# Mutating a nanobody against a thioesterase superfamily protein

The nanobody covers a patch of β-strands and adjoining loops on its target, a thioesterase superfamily protein from Candidatus Jorgensenbacteria. All structures and binding effects here are computed, and none has been checked by experiment.

Target: MKVVVDGSDIDEYCHKNYKAYPRLFEPAQDAFMNERGIGFAAIEQLFGLRSPVKLMEVAYHQELREGDEVEITTEVSVGNTSITYYQAATKDGVVAAEMKLVVVLTTSEGPARIPDEIRAKLK

Starting nanobody: QVQLVESGGGLVQAGGSLKVSCAASGRTFSTYAFAWFRQAPGKEREFVSGITLLGLAFYADSVKGRFTISRDNTKNTVSLQMDSLKPEDTAVYYCAALHPGGGRIDYPEDMAYWGQGTQVTVSS

Folding the sequences together gives this model.
């Protein structure tokens, strides 16, 4: 997924604000899940599950600046109660930033096992 | 300050499978991206696969779908599962750690540390 770094995220040093990187990756997460029919809304509607974020790790390897064109790569793995996104923003063959996001599927009673239907769609 | 030791190489028939592993010494394993490169006799070292600090995998086109890279930060190991092996996969396989200052995971010149290699031979 190609993305151009938006000027609204630039800090006083003329590079992407570190707090804005999750917004860089989120559209690719949505695209990955929506094209498989298991987007956030579908998970809640079809299975009665919420998907709160449990853990977010971001690594900053190279600064990004307004107008930079990056390729967003997204891979997903599935655990017992969790879905993990592995994402990178690559500029000119260099991974400039990467994110690991762990989402847990839950009910009002706590973490829930991922339904086989969801698990199958993430293969 | 990372020492890398490969293991698991050997002789296997075409179509077979083999797993090579790279053990890293030191407490800083979790701060490095790693890559596998390979070198056949008379050829330059070429990129095979890489895995980022947070676990995203990359593959050369020639191995995509056949090879799987993984890392285990608790055991300080990087592994390469090689399935559907072909005679052209015959090479010395090297584990490498990307310089912490960044760089391209597919560029050998951007690697800070190298293992000594393990021989993989695929017979026809």
């Amino acid at each position: 997924m190609k993305v151009v770094v938006d000027g609204s995220d630039i800090d006083e040093y003329c590079h992407k604000n570190y707090k804005a990187y999750p917004r860089l990756f989120e559209p690719a997460q949505d695209a990955f899940m929506n094209e498989r029919g298991i987007g956030f809304a579908a998970i809640e509607q079809l299975f009665g599950l919420r998907s709160p974020v449990k853990l977010m790790e971001v690594a900053y390897h190279q600064e990004l600046r307004e107008g930079d064109e990056v390729e967003i790569t997204t891979e997903v793995s599935v655990g017992n109660t969790s879905i993990t996104y592995y994402q990178a923003a690559t500029k000119d063959g260099v991974v400039a930033a990467e994110m690991k996001l762990v989402v847990v599927l839950t009910t009002s009673e706590g973490p829930a096992r991922i339904p086989d239907e969801i698990r199958a769609k993430l293969k | 300050q990372v020492q890398l030791v490969e293991s698991g190489g050997g002789l296997v028939q075409a179509g077979g499978s083999l797993k090579v592993s790279c053990a890293a010494s030191g407490r800083t394993f979790s701060t490095y991206a790693f890559a596998w490169f390979r070198q056949a006799p008379g050829k330059e070292r070429e990129f095979v696969s890489g895995i980022t600090l947070l676990g995203l995998a990359f593959y050369a086109d020639s191995v995509k779908g056949r090879f799987t890279i993984s890392r285990d930060n608790t055991k300080n190991t990087v592994s390469l599962q090689m399935d559907s092996l072909k005679p052209e996969d015959t090479a010395v396989y090297y584990c490498a750690a990307l310089h912490p200052g960044g760089g391209r995971i597919d560029y050998p010149e951007d690697m800070a540390y190298w293992g000594q290699g393990t021989q993989v031979t695929v017979s026809s």

Numbering is sequential along each chain, without an antibody scheme. Each trial mutates the parent sequence, the best nanobody so far, and is compared with it.

## R104N

Nanobody Arg104, in CDR3, lies against target Gly93 and Val94. What does asparagine do here?

Predicted binding is weaker, and the variant cannot be placed reliably. Asparagine may be too short to reach the target.

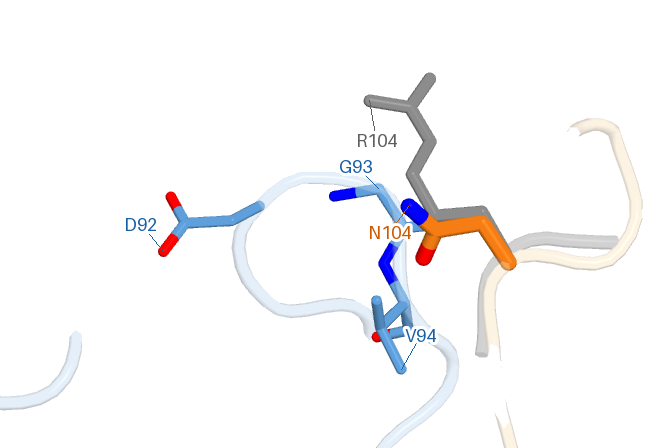
R104N overlaid on the parent's pose, with the old side chain gray, the new one orange and target Asp92, Gly93 and Val94 blue. Each close-up shows one of several predicted models, with close polar atoms joined by dashes; the discussion ignores those that don't recur across predictions.

## L53I

In CDR2, the backbone of Leu53 hydrogen-bonds to target Glu98. How does isoleucine compare?

The modelled interaction is about as strong, so leucine stays. Isoleucine only grazes target His61 and Glu98, while nanobody Leu56 gains contact with target Gln87, perhaps compensating.

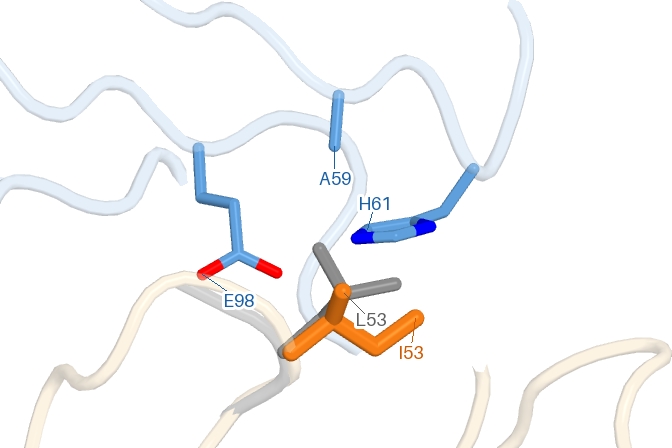
L53I beside target Ala59, His61 and Glu98.

## T52I

Thr52 in CDR2 also hydrogen-bonds to target Glu98. What happens with nonpolar isoleucine?

The modelled interface improves, and T52I enters the parent sequence. Isoleucine rests against target Val95 and Glu98, and nanobody Leu56 reaches target Gln87. The added packing apparently outweighs the lost bond in this setting.

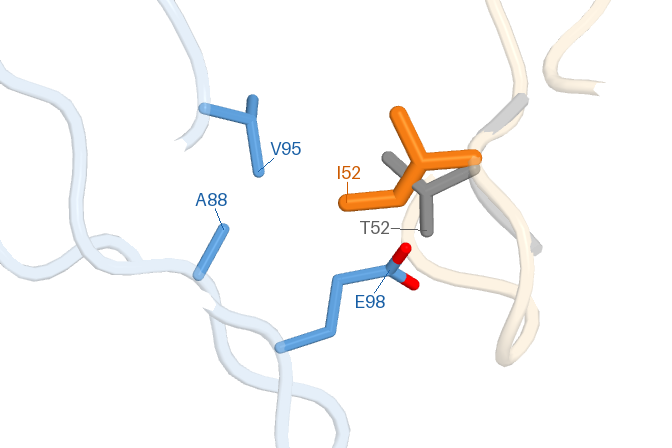
T52I with target Ala88, Val95 and Glu98.

## I52K

How does lysine fare where nanobody Ile52 meets target Val95 and Glu98?

It is strongly disfavored by the calculation, and no dependable binding arrangement emerges. Despite the nearby glutamate, a long, charged side chain probably fits poorly against valine.

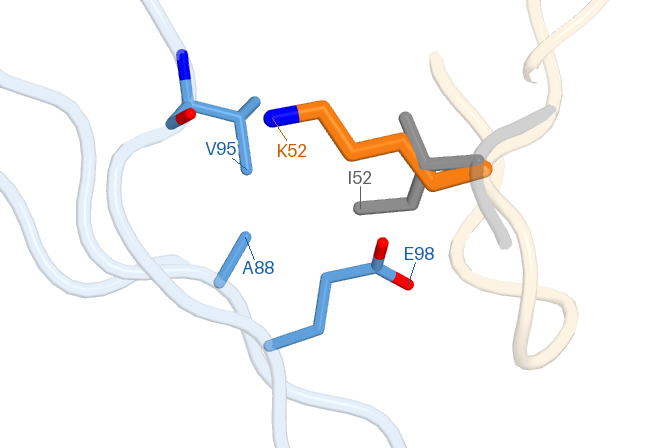
I52K overlaid on the parent's pose near target Val95 and Glu98.

## T31D, A33M and F58Y

CDR1 residues Thr31 and Ala33 make no steady contact, and Phe58 in CDR2 now only brushes target Ala88 and Val95. What follows from aspartate, methionine and tyrosine, respectively?

Predicted binding is much stronger, and all three mutations are carried forward. Met33 reaches target His61 and Val95, Asp31 stays out of steady contact, and Tyr58 skims target Thr73, Ala88, Thr90 and Val95. In CDR3, Pro100 now meets target His61, and the Gly101 backbone hydrogen-bonds to target Gln62. Methionine plausibly fills a gap, but this trial cannot apportion credit.

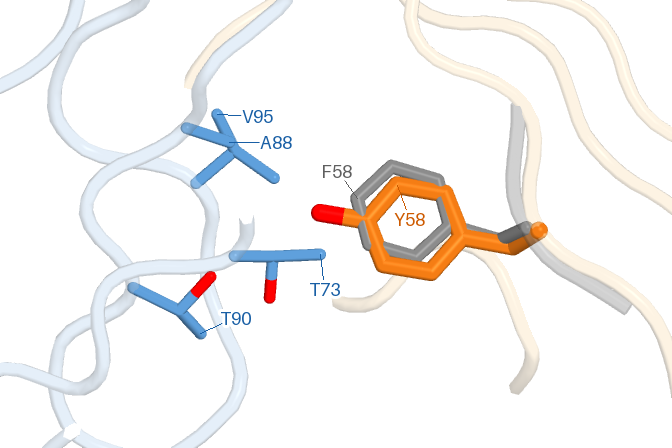
F58Y with target Thr73, Ala88, Thr90 and Val95.

## L53K

Nanobody Leu53 now leans on target His61 while bonding to target Glu98. What changes with lysine?

The modelled interaction gets weaker. The backbone bond survives but the histidine contact goes, suggesting that a nonpolar side chain better suits this ring.

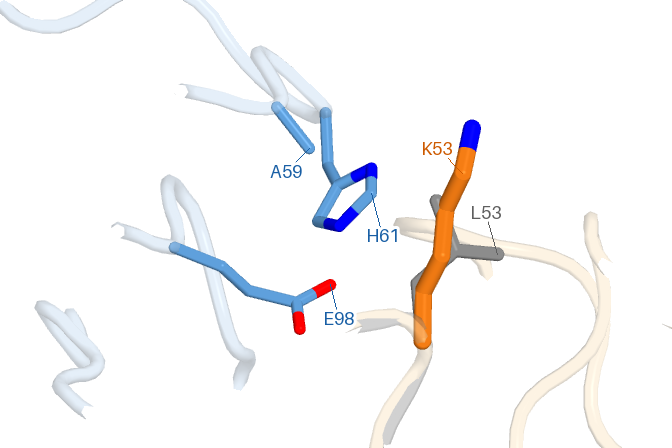
L53K near target Ala59, His61 and Glu98.

## L56M, Y58V and R104Q

Nanobody Leu56 covers target Thr73, Glu75 and Tyr86 through Ala88, beside the light contacts of nanobody Tyr58. In CDR3, Arg104 touches target Gly93 and hydrogen-bonds to the backbone of target Asp92. What if they become methionine, valine and glutamine?

The modelled interface deteriorates sharply. Met56 keeps leucine's partners, but Val58 makes no steady contact and Gln104 loses the hydrogen bond. The two shortened side chains are plausible causes, though neither is tested alone.

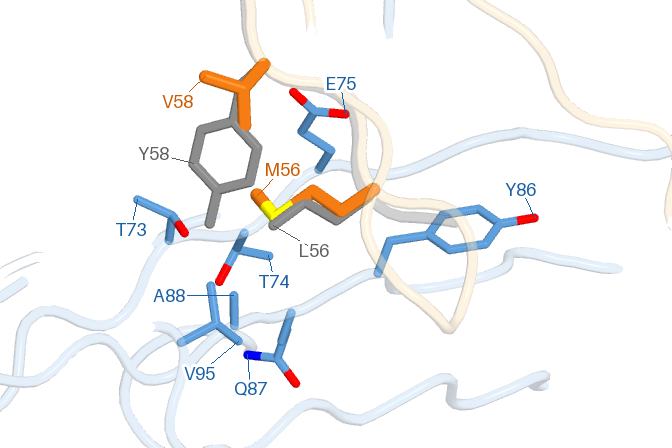
L56M and Y58V with target Thr73, Glu75, Tyr86, Ala88 and Val95.

## P100T

Pro100 in CDR3 sits against target His61. How does threonine perform?

The calculation disfavors it. Threonine still touches that histidine, but nanobody Met33 no longer does. Proline's rigid ring may help organize the surrounding packing.

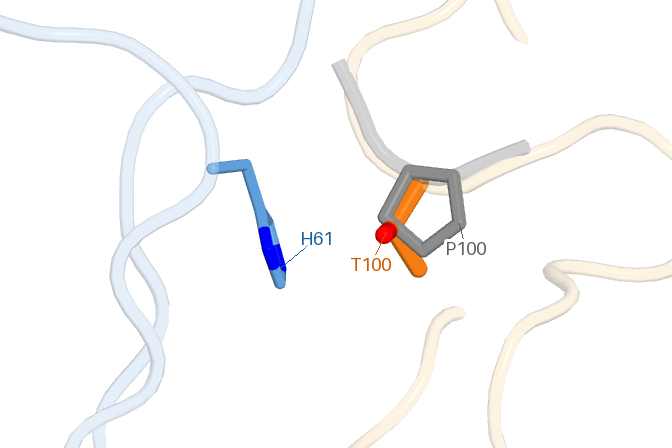
P100T beside target His61.

## I52R, G55P and G101K

Nanobody Ile52 contacts target Val95 and Glu98, nanobody Gly55 grazes target Tyr86 and Glu98, and nanobody Gly101 bonds to target Gln62. What do arginine, proline and lysine bring?

Predicted binding is far weaker, with no trustworthy placement. Arginine may share lysine's difficulty at position 52, and replacing glycines could strain the loops, but these effects cannot be separated.

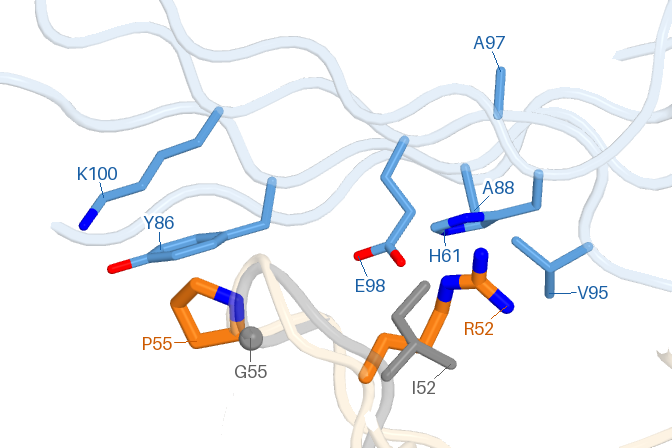
I52R and G55P overlaid on the parent's pose near target Tyr86, Val95 and Glu98.

## I52T

Nanobody Ile52 still rests against target Val95 and Glu98. What happens if threonine returns?

Predicted binding is essentially unchanged, and isoleucine is retained. Threonine restores the hydrogen bond to target Glu98. Isoleucine's earlier advantage seems to depend on context, perhaps because nanobody Met33 now also covers target Val95.

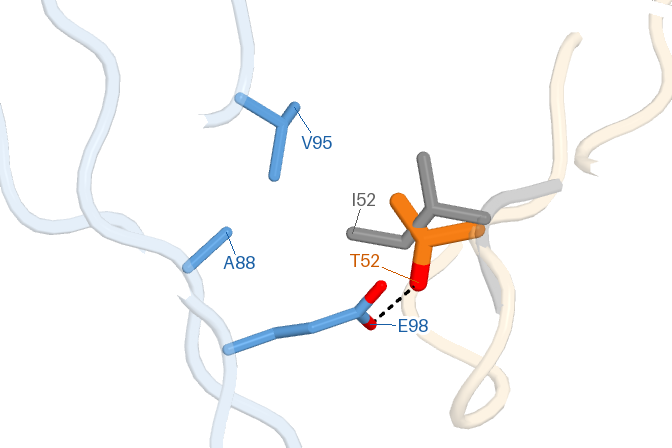
I52T with target Ala88, Val95 and Glu98.

## L54I

Leu54 in CDR2 spans two target strands, Glu57 through Ala59 and Glu98 through Lys100, and its backbone bonds to target Glu98. Does switching to its isomer matter?

The modelled interaction weakens. Isoleucine keeps the bond but lies against only target Tyr86 and Glu98. Nanobody Met33 and Leu53 lose target His61, and nanobody Leu56 loses target Ala88. Branching nearer the backbone probably shifts the whole fit.

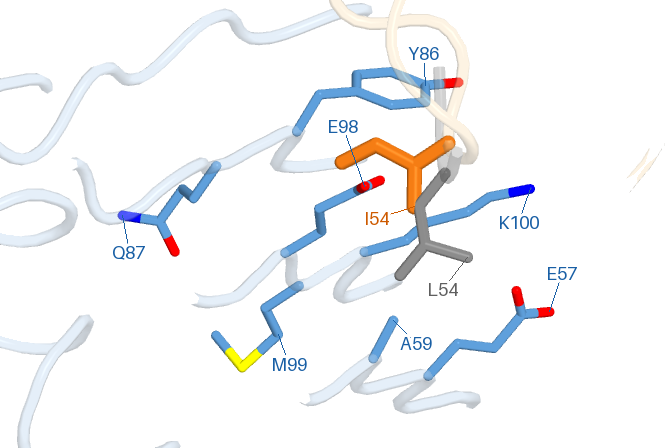
L54I among target Glu57, Ala59, Tyr86, Glu98 and Lys100.

## R104L

Nanobody Arg104 engages the target loop at Asp92 and Gly93. How does leucine fare there?

Predicted binding is much weaker, and the complex's geometry is uncertain. As with asparagine, the loss of arginine's reach and positive charge may be responsible.

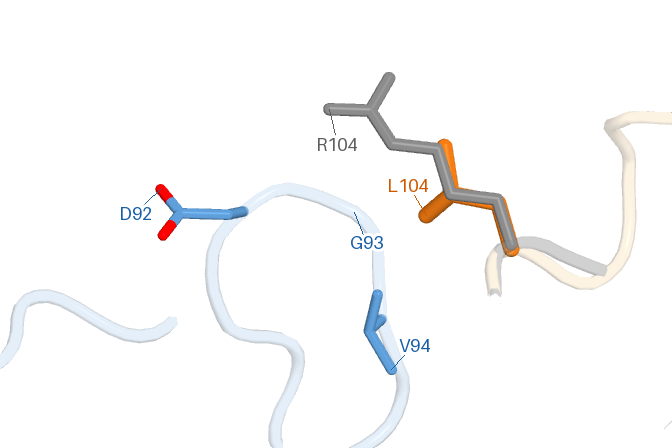
R104L overlaid on the parent's pose by target Asp92, Gly93 and Val94.

## I52T, G102R and M111Y

Nanobody Ile52 touches target Val95 and Glu98, whereas CDR3 residues Gly102 and Met111 lack steady partners. What comes of threonine, arginine and tyrosine together?

The calculation shows no clear preference, so the parent sequence stands. Thr52 bonds to target Glu98, Arg102 brushes target Val94, and Tyr111 finds no steady partner. Nanobody Tyr58 settles onto target Thr73, but nanobody Met33 and Gly101 lose target His61 and Gln62, respectively. Gains and losses may cancel.

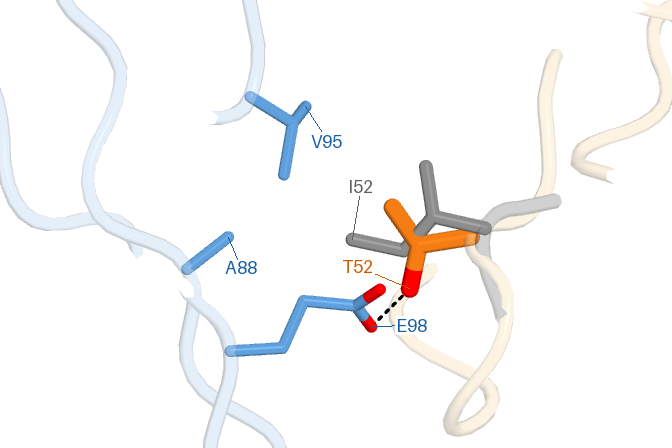
I52T near target Ala88, Val95 and Glu98.

## M33V

Met33 in CDR1 bridges target His61 and Val95. What is the effect of valine?

The modelled interface deteriorates. Valine hardly reaches the histidine, nanobody Pro100 loses it too, and nanobody Gly101 loses its bond to target Gln62. This single mutation suggests that methionine's length supports both its own contacts and those of CDR3.

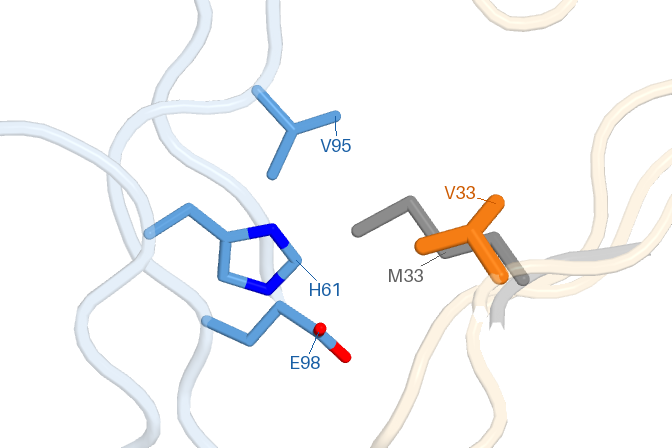
M33V with target His61, Val95 and Glu98.

## L54N

Nanobody Leu54 lies across the target strands around Ala59 and Glu98. How does the similarly sized asparagine compare?

It is heavily disfavored by the calculation, which yields no reliable arrangement. Burying a polar amide here probably costs hydration without replacing leucine's packing.

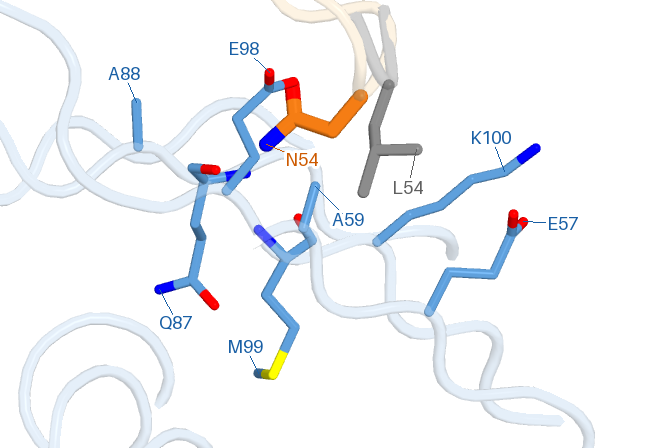
L54N overlaid on the parent's pose among target Glu57, Ala59, Glu98 and Lys100.

## D106T

Asp106 in CDR3 has no steady contact with the target. Does threonine make a difference?

Predicted binding is stronger, and D106T joins the parent sequence. Threonine makes no steady contact either, and nanobody Gly101 loses its bond to target Gln62, so the contacts do not explain the gain.

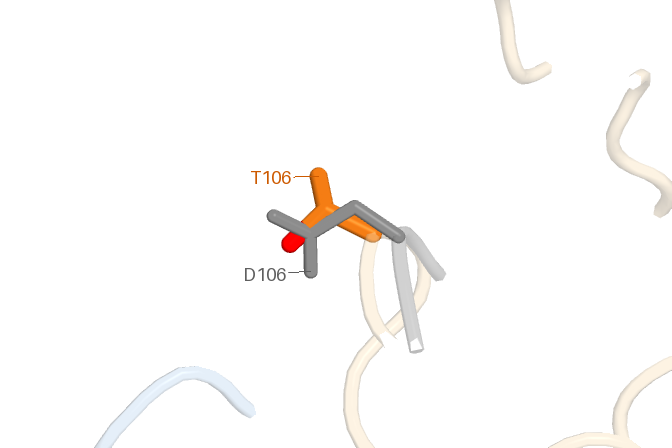
D106T, with no target residue close enough to draw.

## I52Y, Y58I and G103V

Nanobody Ile52 meets target Val95 and Glu98, nanobody Tyr58 skims the patch around target Ala88, and nanobody Gly103 grazes target Gly93 and Val94. What happens with tyrosine, isoleucine and valine, respectively?

The modelled interaction gets far weaker, and the nanobody's position is unresolved. Crowding at position 52 or 103 is plausible, though no single mutation can be blamed.

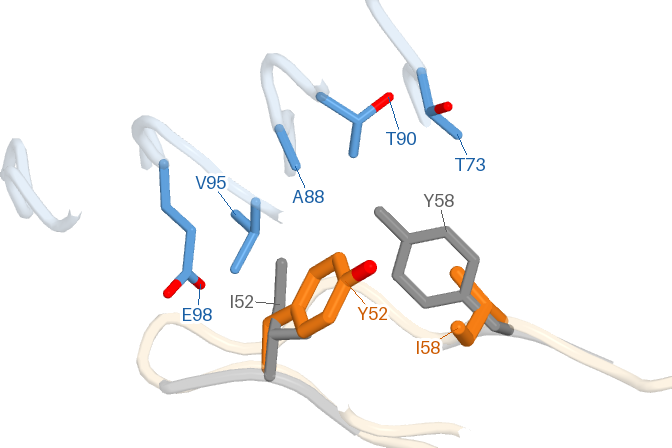
I52Y and Y58I overlaid on the parent's pose near target Thr73, Ala88, Val95 and Glu98.

## Y58F

Nanobody Tyr58 lightly contacts target Thr73, Ala88, Thr90 and Val95. What does removing its hydroxyl do?

Predicted binding holds about level, and tyrosine stays. Phenylalanine rests against target Thr73, suggesting that either aromatic ring serves.

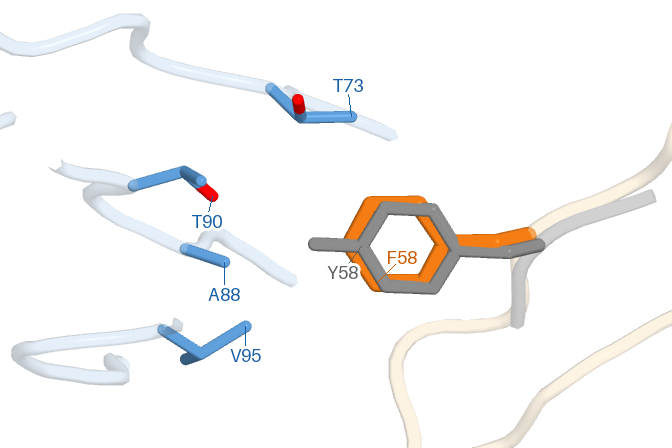
Y58F with target Thr73, Ala88, Thr90 and Val95.

## What this surface asks of a binder

The best design carries T31D, A33M, T52I, F58Y and D106T, and its predicted binding is much stronger than the starting nanobody's.

Final nanobody: QVQLVESGGGLVQAGGSLKVSCAASGRTFSDYMFAWFRQAPGKEREFVSGIILLGLAYYADSVKGRFTISRDNTKNTVSLQMDSLKPEDTAVYYCAALHPGGGRITYPEDMAYWGQGTQVTVSS

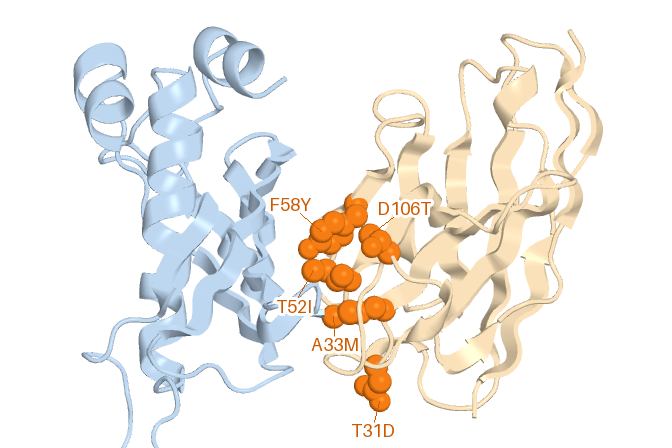
The final complex, with the target pale blue, the nanobody pale orange and the mutated side chains as orange spheres.

The predictions favor a largely nonpolar CDR2 laid across the target's strands, with backbone hydrogen bonds from nanobody Leu53 and Leu54 to target Glu98. Position 54 prefers leucine even to isoleucine, while nanobody Leu56 covers the patch around target Tyr86. Position 52 suits compact isoleucine or threonine, and 58 accepts tyrosine or phenylalanine.

Around target His61, the calculation favors long methionine at nanobody position 33, leucine or isoleucine at 53, and proline at 100. It also prefers arginine at 104, beside target Gly93, and threonine over aspartate at 106.

The substitutions to avoid, by these predictions, are lysine at 52 or 53, isoleucine or asparagine at 54, threonine at 100, and shorter side chains at 33 or 104.